# A nanobody against the protease Prp

## Target and site

The target is Prp, a ribosomal processing cysteine protease from Bacillota; the sequence shown may be only one domain of the protein.

Target sequence: MTRVTIFRQKGRIAGFSADGHTGFAEEGEDIVCSAVSAVTQTAVLGITEVLELPAAVEFDEARLYCMLEKGIAEAAWQKAELILETMAVGLRSIADSYGDYIKIIEREV

The binder is a nanobody (VHH) of 114 residues, numbered sequentially along the chain rather than by an antibody scheme.

Starting design: QVQLQESGGGLVQAGGSLRLSCAASGSISNIGEMGWYRQAPGKQREFVAISIGKETVDAGSVKGRFTISRDNAKNTVYLQMNSLEPEDTAVYYCNVFANSGDYWGQGTQVTVSA

Co-folded model of the target and the binder:
């Protein structure tokens, strides 16, 4: 199971983490794991490459973490928020179909 | 199987400090997130703090008063609780995400008297 955590600050999405493997199928055949990875990594690339915004990012074999840094201008924050909310909607859609393999939780930070 | 051993709870006066510990043992191939939750009587369990990789994230309600840390060599997570208030009274639960699964401690009581 992959655990996805959405971090919110006063209701506004500020970051996320995705931890663990889905366990839907073997590595290389796990379409659920591939879908989660694509959605989450695309969101990170949108923030870091397209918007060129600073974010704390950790990435390893079974974990992705992304948190927007403080001091980002409001207009830029709104664009990053749109990307992250789009990611969250995509992840919830996956969880609706594959709820035994992905769990999404929210945390107020 | 992963086993969690919590310690460090107890009774303390307002303004005091406590340090909680949670050690993970057993068949551990990968530990991800380690953290703390709490549940006061009649309330829902709430997030307190997590350690994930080199990062830490705290609940807004405890920001600046609680510090999470971990010792990866001992598979142990700590919660240093300072400036304790009666509203911090709760059962504190250790949570560890390991081997792509969630593990929960039995909980340790923290009681803060006025």

Every structure and binding outcome here comes from computation, and none has been measured.

The site is the face of a β-sheet. One side is charged, with the target's Arg3, Asp19 and Arg107, and the other offers a largely hydrophobic patch of Phe7, Tyr65, Met67 and Val109, bordered by Glu58 and Arg63.

In the starting binder, Glu33 of CDR1 forms salt bridges with Arg3 and Arg107, while Asn95, Phe97 and Asp102 of CDR3 gather around Arg3. The binder's CDR2 covers the hydrophobic patch, and its framework residues Tyr37 and Phe47 lie against Arg107. Each candidate is built on the best design so far, the incumbent, and compared with it. All changes are in the binder.

## CDR2 and the contacts around Arg3

Candidate 1 combines Gly53Asp and Asp102Thr, and its predicted affinity comes out far behind the incumbent's. It has no reliable bound structure. In the incumbent, CDR2's Gly53 only grazes the target's Glu58 and Arg63, while CDR3's Asp102 forms a salt bridge with the target's Arg3. Aspartate may crowd a glycine-sized space near an acid, and threonine cannot supply the charge for the bridge. Either could be responsible.

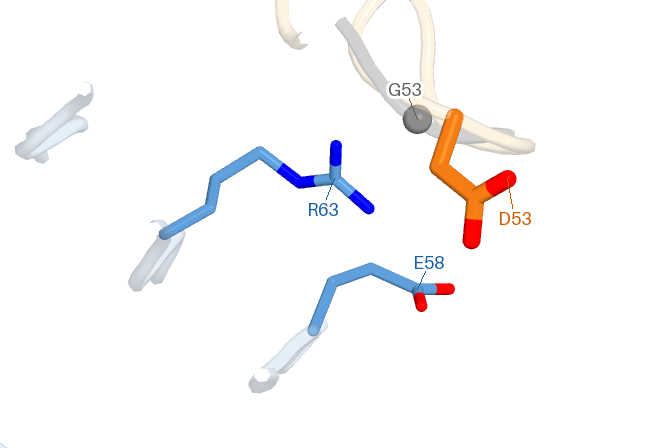
Gly53Asp beside the target's Glu58 and Arg63, with the old side chain in gray, the new one in orange and target residues in blue. Each close-up shows one of several predicted models, with close polar atoms joined by dashes; some don't hold up in repeat predictions, and the text doesn't count them.

Candidate 2, Ile52Lys with Asn95Asp, is a large predicted regression, again with no dependable placement on the target. The binder's Ile52 normally rests against the target's Arg63 and Tyr65, and its Asn95 hydrogen-bonds to Arg3. Lysine would bring a positive charge next to Arg63, which makes it the likelier culprit, though this pair cannot establish that.

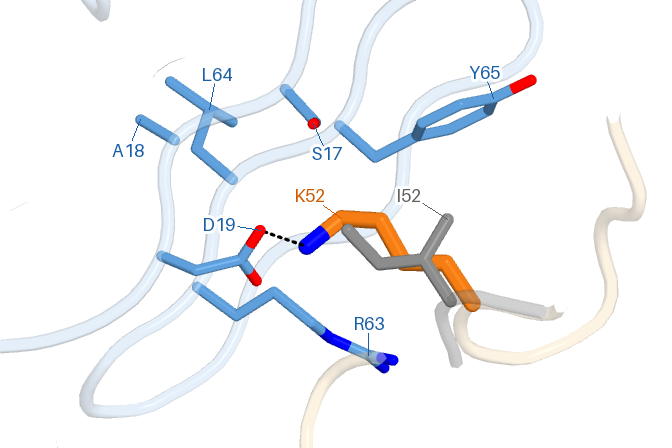
Ile52Lys with the target's Ser17, Asp19, Arg63 and Tyr65.

After Ile52Phe, in candidate 3, the binder is predicted to hold the target about as tightly as the incumbent does. The ring keeps isoleucine's contacts with the target's Arg63 and Tyr65 and extends to Ser17, Asp19 and Leu64. Meanwhile, the binder's Ser100 loses its backbone hydrogen bond with the target's Met1. Covering more surface brings no net gain, and Ile52 stays.

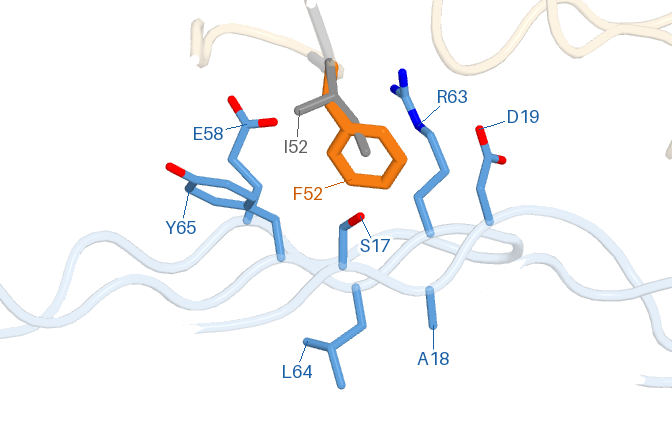
Ile52Phe among the target's Ser17, Asp19, Arg63, Leu64 and Tyr65.

What Glu33Asp and Phe97Ser do in candidate 4 is leave predicted binding about where it was, although the binder shifts on the target. Glu33 had paired with the target's Arg3 and Arg107 and made a backbone hydrogen bond to Asp19; the shorter Asp33 hydrogen-bonds to Thr5 instead. Phe97 had covered the target's Arg3, Asp19 and Gly20, whereas serine only brushes the surface.

In the shifted arrangement, the binder's Tyr37 trades its hydrogen bond to Arg107 for one to the backbone of Glu108, and its Asn95 and Asn99 bond to Arg107 and Arg3 respectively. Its Phe47 leaves Arg107 and its Ile50 leaves Phe7. The new contacts apparently offset the lost ones, and neither change is kept.

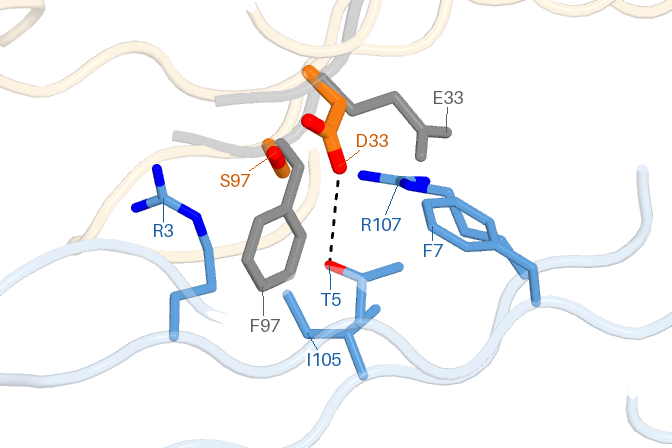
Glu33Asp and Phe97Ser, with the old binder laid onto the new pose, near the target's Arg3, Thr5, Phe7, Ile105 and Arg107.

Candidate 5 carries Lys54Ser and Asp102Gly, and its computed affinity falls far short of the incumbent's. No convincing complex emerges. The binder's Lys54 had a backbone hydrogen bond to the target's Glu58, which serine could in principle keep, while glycine at 102 gives up the salt bridge to Arg3. Like candidate 1, this points to a need for the acid at 102, but both results involve a second change.

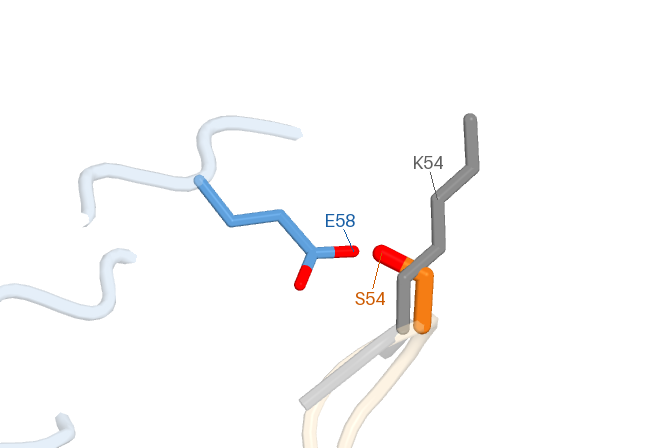
Lys54Ser next to the target's Glu58.

Candidate 6, Ile52Tyr, is a predicted step back, and its position on the target is uncertain. Isoleucine's packing against the target's Arg63 and Tyr65 could be replaced by phenylalanine, and tyrosine differs from that only by a hydroxyl. The added group may be too long for the space or buried without a partner, but there is no trustworthy structure to show which.

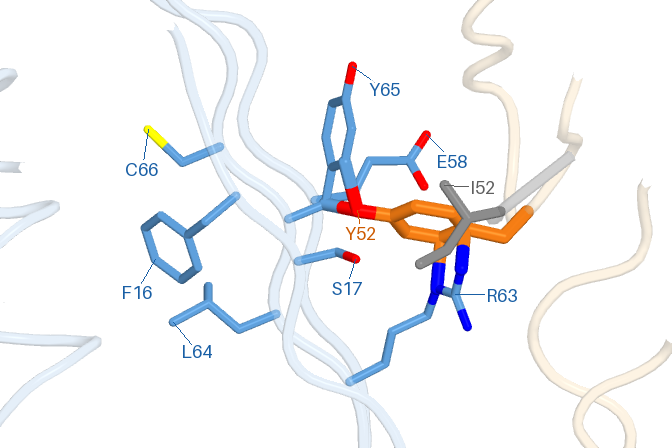
Ile52Tyr with the target's Ser17, Glu58, Arg63 and Tyr65.

With Asn95Asp alone, candidate 7 is expected to bind about as tightly as the incumbent. The hydrogen bond from this CDR3 position to the target's Arg3 becomes a salt bridge, and the binder's Asp102 gains one with the target's Lys103. Arg3 already has the binder's Glu33 and Asp102 as partners, so more negative charge may add little. Asn95 stays, and its harmless replacement strengthens the case against Lys52 in candidate 2.

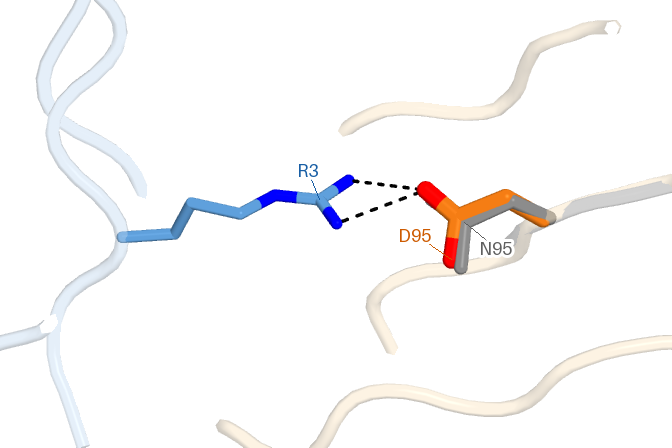
Asn95Asp facing the target's Arg3.

In candidate 8, Asp102Glu leaves modelled binding essentially as it was. The longer acid keeps the salt bridge with the target's Arg3 and also reaches Lys103, while the binder's Glu55 picks up a backbone hydrogen bond to the target's Glu58. Exposed ion pairs often repay little more than the cost of displacing water, which may apply here. Asp102 is retained.

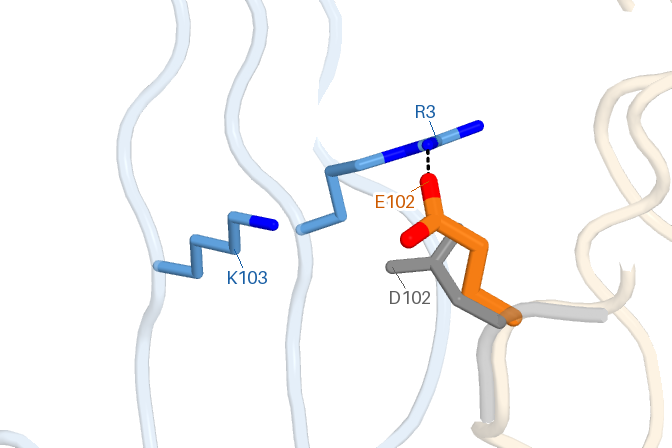
Asp102Glu with the target's Arg3 and Lys103.

Candidate 9 pairs Ile52Val with Asn95Asp, and its predicted affinity comes out even with the incumbent's. Valine rests on the target's Arg63 and Tyr65 just as isoleucine does, and Asp95 again turns the hydrogen bond with Arg3 into a salt bridge. Comparison with candidate 7 suggests that isoleucine's extra carbon is dispensable. The starting design remains the incumbent.

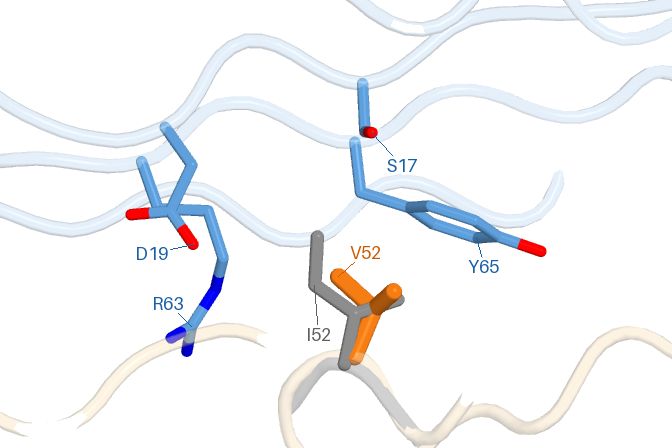
Ile52Val near the target's Ser17, Asp19, Arg63 and Tyr65.

## The CDR3 tip and the far end of CDR2

Candidate 10, Asp58Val with Ser100Leu, marks a steep drop in predicted binding and yields no credible docked structure. The binder's Asp58, at the end of CDR2, had only skimmed the target's Glu108 and Val109. Its Ser100, in CDR3, had hydrogen-bonded to the backbones of Met1 and His21. Leucine may be too bulky for that polar spot, or valine may disturb CDR2; the two effects cannot be separated.

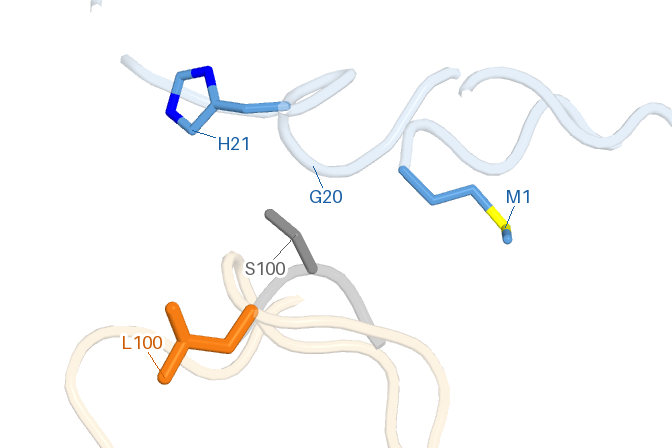
Ser100Leu beside the target's Met1, Gly20 and His21.

After Ser100Pro, candidate 11 has about the same predicted grip as the incumbent. Proline lacks both a hydroxyl and a backbone NH, and it makes no lasting contact where serine had bonded to the target's Met1 and His21. Those bonds therefore seem expendable, and their loss alone is unlikely to explain candidate 10. The change is not kept.

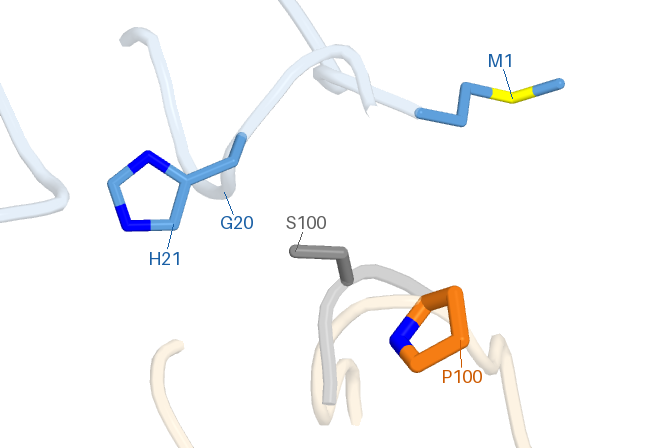
Ser100Pro with the target's Met1, Gly20 and His21.

What Asp58Pro does in candidate 12 is boost predicted binding, making this the new incumbent. The contacts do not explain it: aspartate had grazed the target's Glu108 and Val109, proline grazes only Val109, and the binder's Ser100 loses its backbone bond to Met1. Proline may steady the backbone beside the binder's Val57, which sits on the hydrophobic patch. Removing an acid near the target's Glu108 could also help.

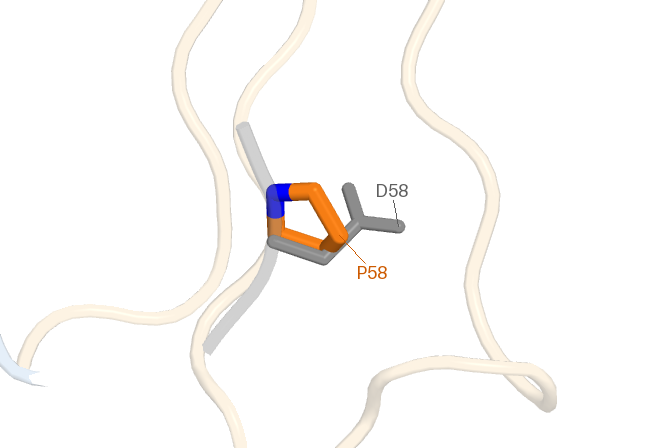
Asp58Pro, with no target residue close enough to be drawn.

Candidate 13 adds Asn99Asp, and its computed affinity comes out ahead, so it takes over as incumbent. The asparagine, in CDR3, had no persistent contact, and aspartate touches the target's Gly20 and His21 only lightly. Elsewhere, the binder's Ile52 gains packing on the target's Asp19, its Glu55 stops packing on Glu58, and its Ser100 loses the bond to His21. No new salt bridge appears, so the gain may reflect a subtle adjustment of the loop or longer-range electrostatics.

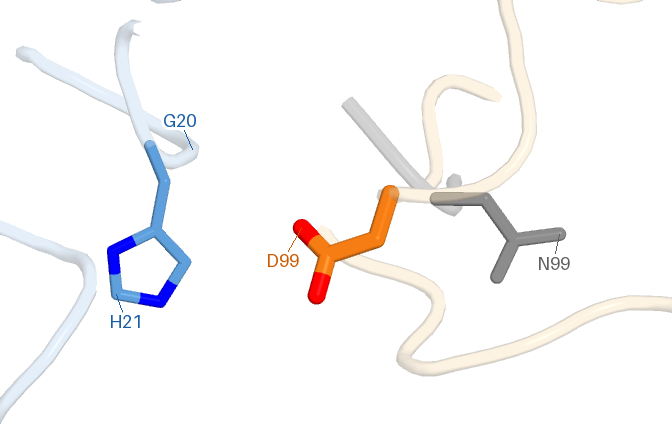
Asn99Asp near the target's Gly20 and His21.

## Asp19 and the flanks of the sheet

Candidate 14, Asn30Arg with Ile52Pro, is a predicted improvement and becomes the incumbent. In CDR1, Asn30 had no stable partner, whereas arginine forms a salt bridge with the target's Asp19 and lies against Ala62. In CDR2, proline rests on the target's Ser17 and Tyr65, where isoleucine had been on Asp19 and Arg63.

The binder's Glu55 now forms a salt bridge with Arg63 and packs on Glu58 again. In exchange, its Glu33 loses the bridge to Arg107, its Lys54 the backbone bond to Glu58, and its Val57 the contact with Tyr65. A compact residue at 52 may leave Asp19 and Arg63 free for charged partners, but neither change is tested alone, so the credit belongs to the pair.

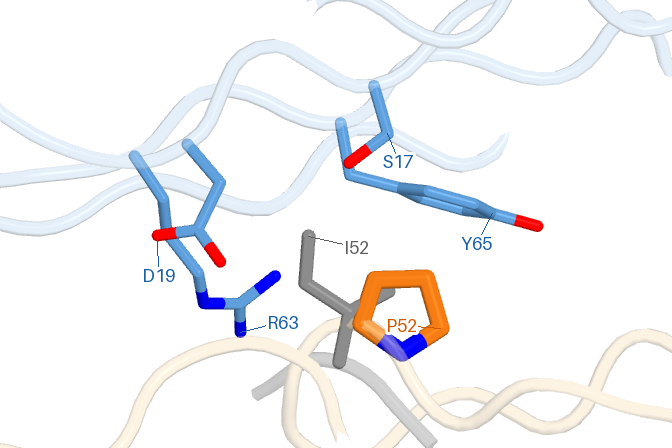
Ile52Pro among the target's Ser17, Asp19, Arg63 and Tyr65.

After Pro58Met, candidate 15 is predicted to hold the target more loosely than the incumbent does. Methionine, like proline, makes only glancing contact with the target's Val109. The binder's Val57 regains Tyr65, but its Gly60 loses a backbone-to-backbone hydrogen bond that the incumbent makes with the target's Glu108. Since methionine is also uncharged, proline's value seems to lie in shaping the backbone, beyond simply removing an acid. Pro58 stays.

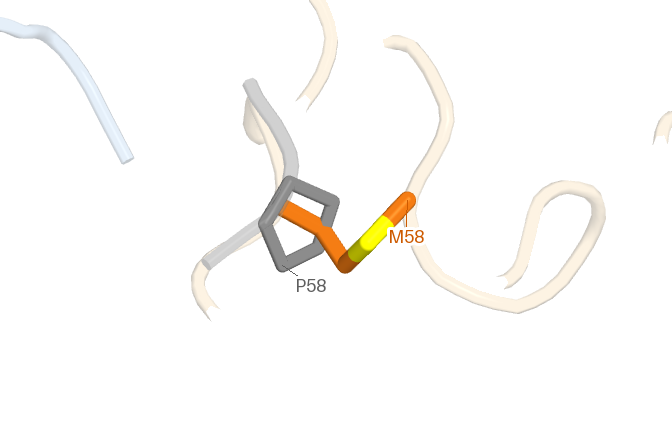
Pro58Met, with no target residue near enough to be shown.

Candidate 16 revisits Asp102Glu on the current incumbent, and the change reduces predicted binding. Aspartate's salt bridge with the target's Arg3 dwindles to a faint touch with glutamate. The binder's Asn95 also loses its hydrogen bond to Arg3, and its Phe97 comes off Asp19. The same change was neutral in candidate 8, so the intervening changes appear to have left less room for a longer acid. Asp102 stays.

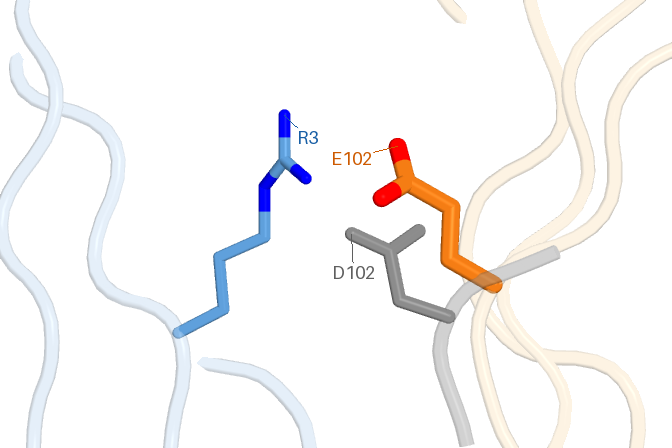
Asp102Glu beside the target's Arg3.

## The assembled interface

The best design overall is candidate 14, which carries Asn30Arg, Ile52Pro, Asp58Pro and Asn99Asp. It is predicted to bind far better than the starting design, and its interface is modelled with confidence.

Final design: QVQLQESGGGLVQAGGSLRLSCAASGSISRIGEMGWYRQAPGKQREFVAISPGKETVPAGSVKGRFTISRDNAKNTVYLQMNSLEPEDTAVYYCNVFADSGDYWGQGTQVTVSA

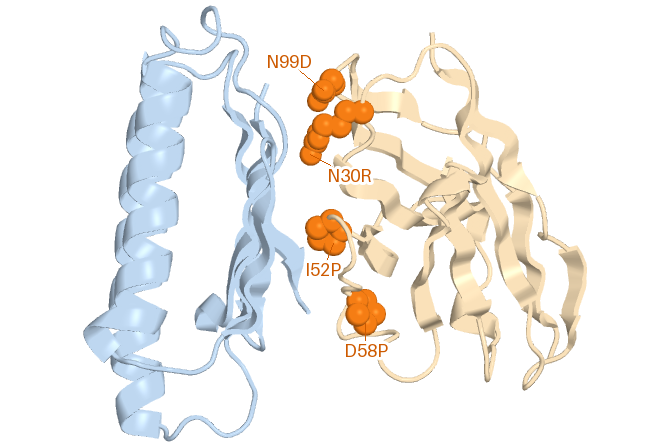
The whole final complex, with the target in pale blue, the binder in pale orange and the side chains that differ from the start as orange spheres.

## What Prp wants from a binder

The predictions favor a binder that surrounds the target's Arg3 with acidic, polar and aromatic groups: Glu33 and Asp102 for salt bridges, Asn95 for a hydrogen bond and Phe97 for packing. Position 102 is best left as aspartate. Glutamate suits only the earlier background, and both candidates that remove the charge fare far worse, albeit with other changes present. Extra negative charge at 95 brings no predicted gain.

Across the sheet, the binder's Ile50 and Val57 provide nonpolar cover for the target's Phe7, Met67 and Val109, while its Tyr37 and Phe47 lie against Arg107. These contacts persist from the start, though the positions are never varied. The favored design also pairs Arg30 with the target's Asp19 and Glu55 with its Arg63, alongside a compact Pro52. Position 52 accepts several nonpolar side chains, but tyrosine and probably lysine should be avoided.

At the margins, the predictions favor Pro58 and Asp99, although both make little direct contact. Avoid methionine at 58, and treat Gly53Asp, Lys54Ser, Asp58Val and Ser100Leu with caution, since each appears only in a pair with much weaker predicted binding.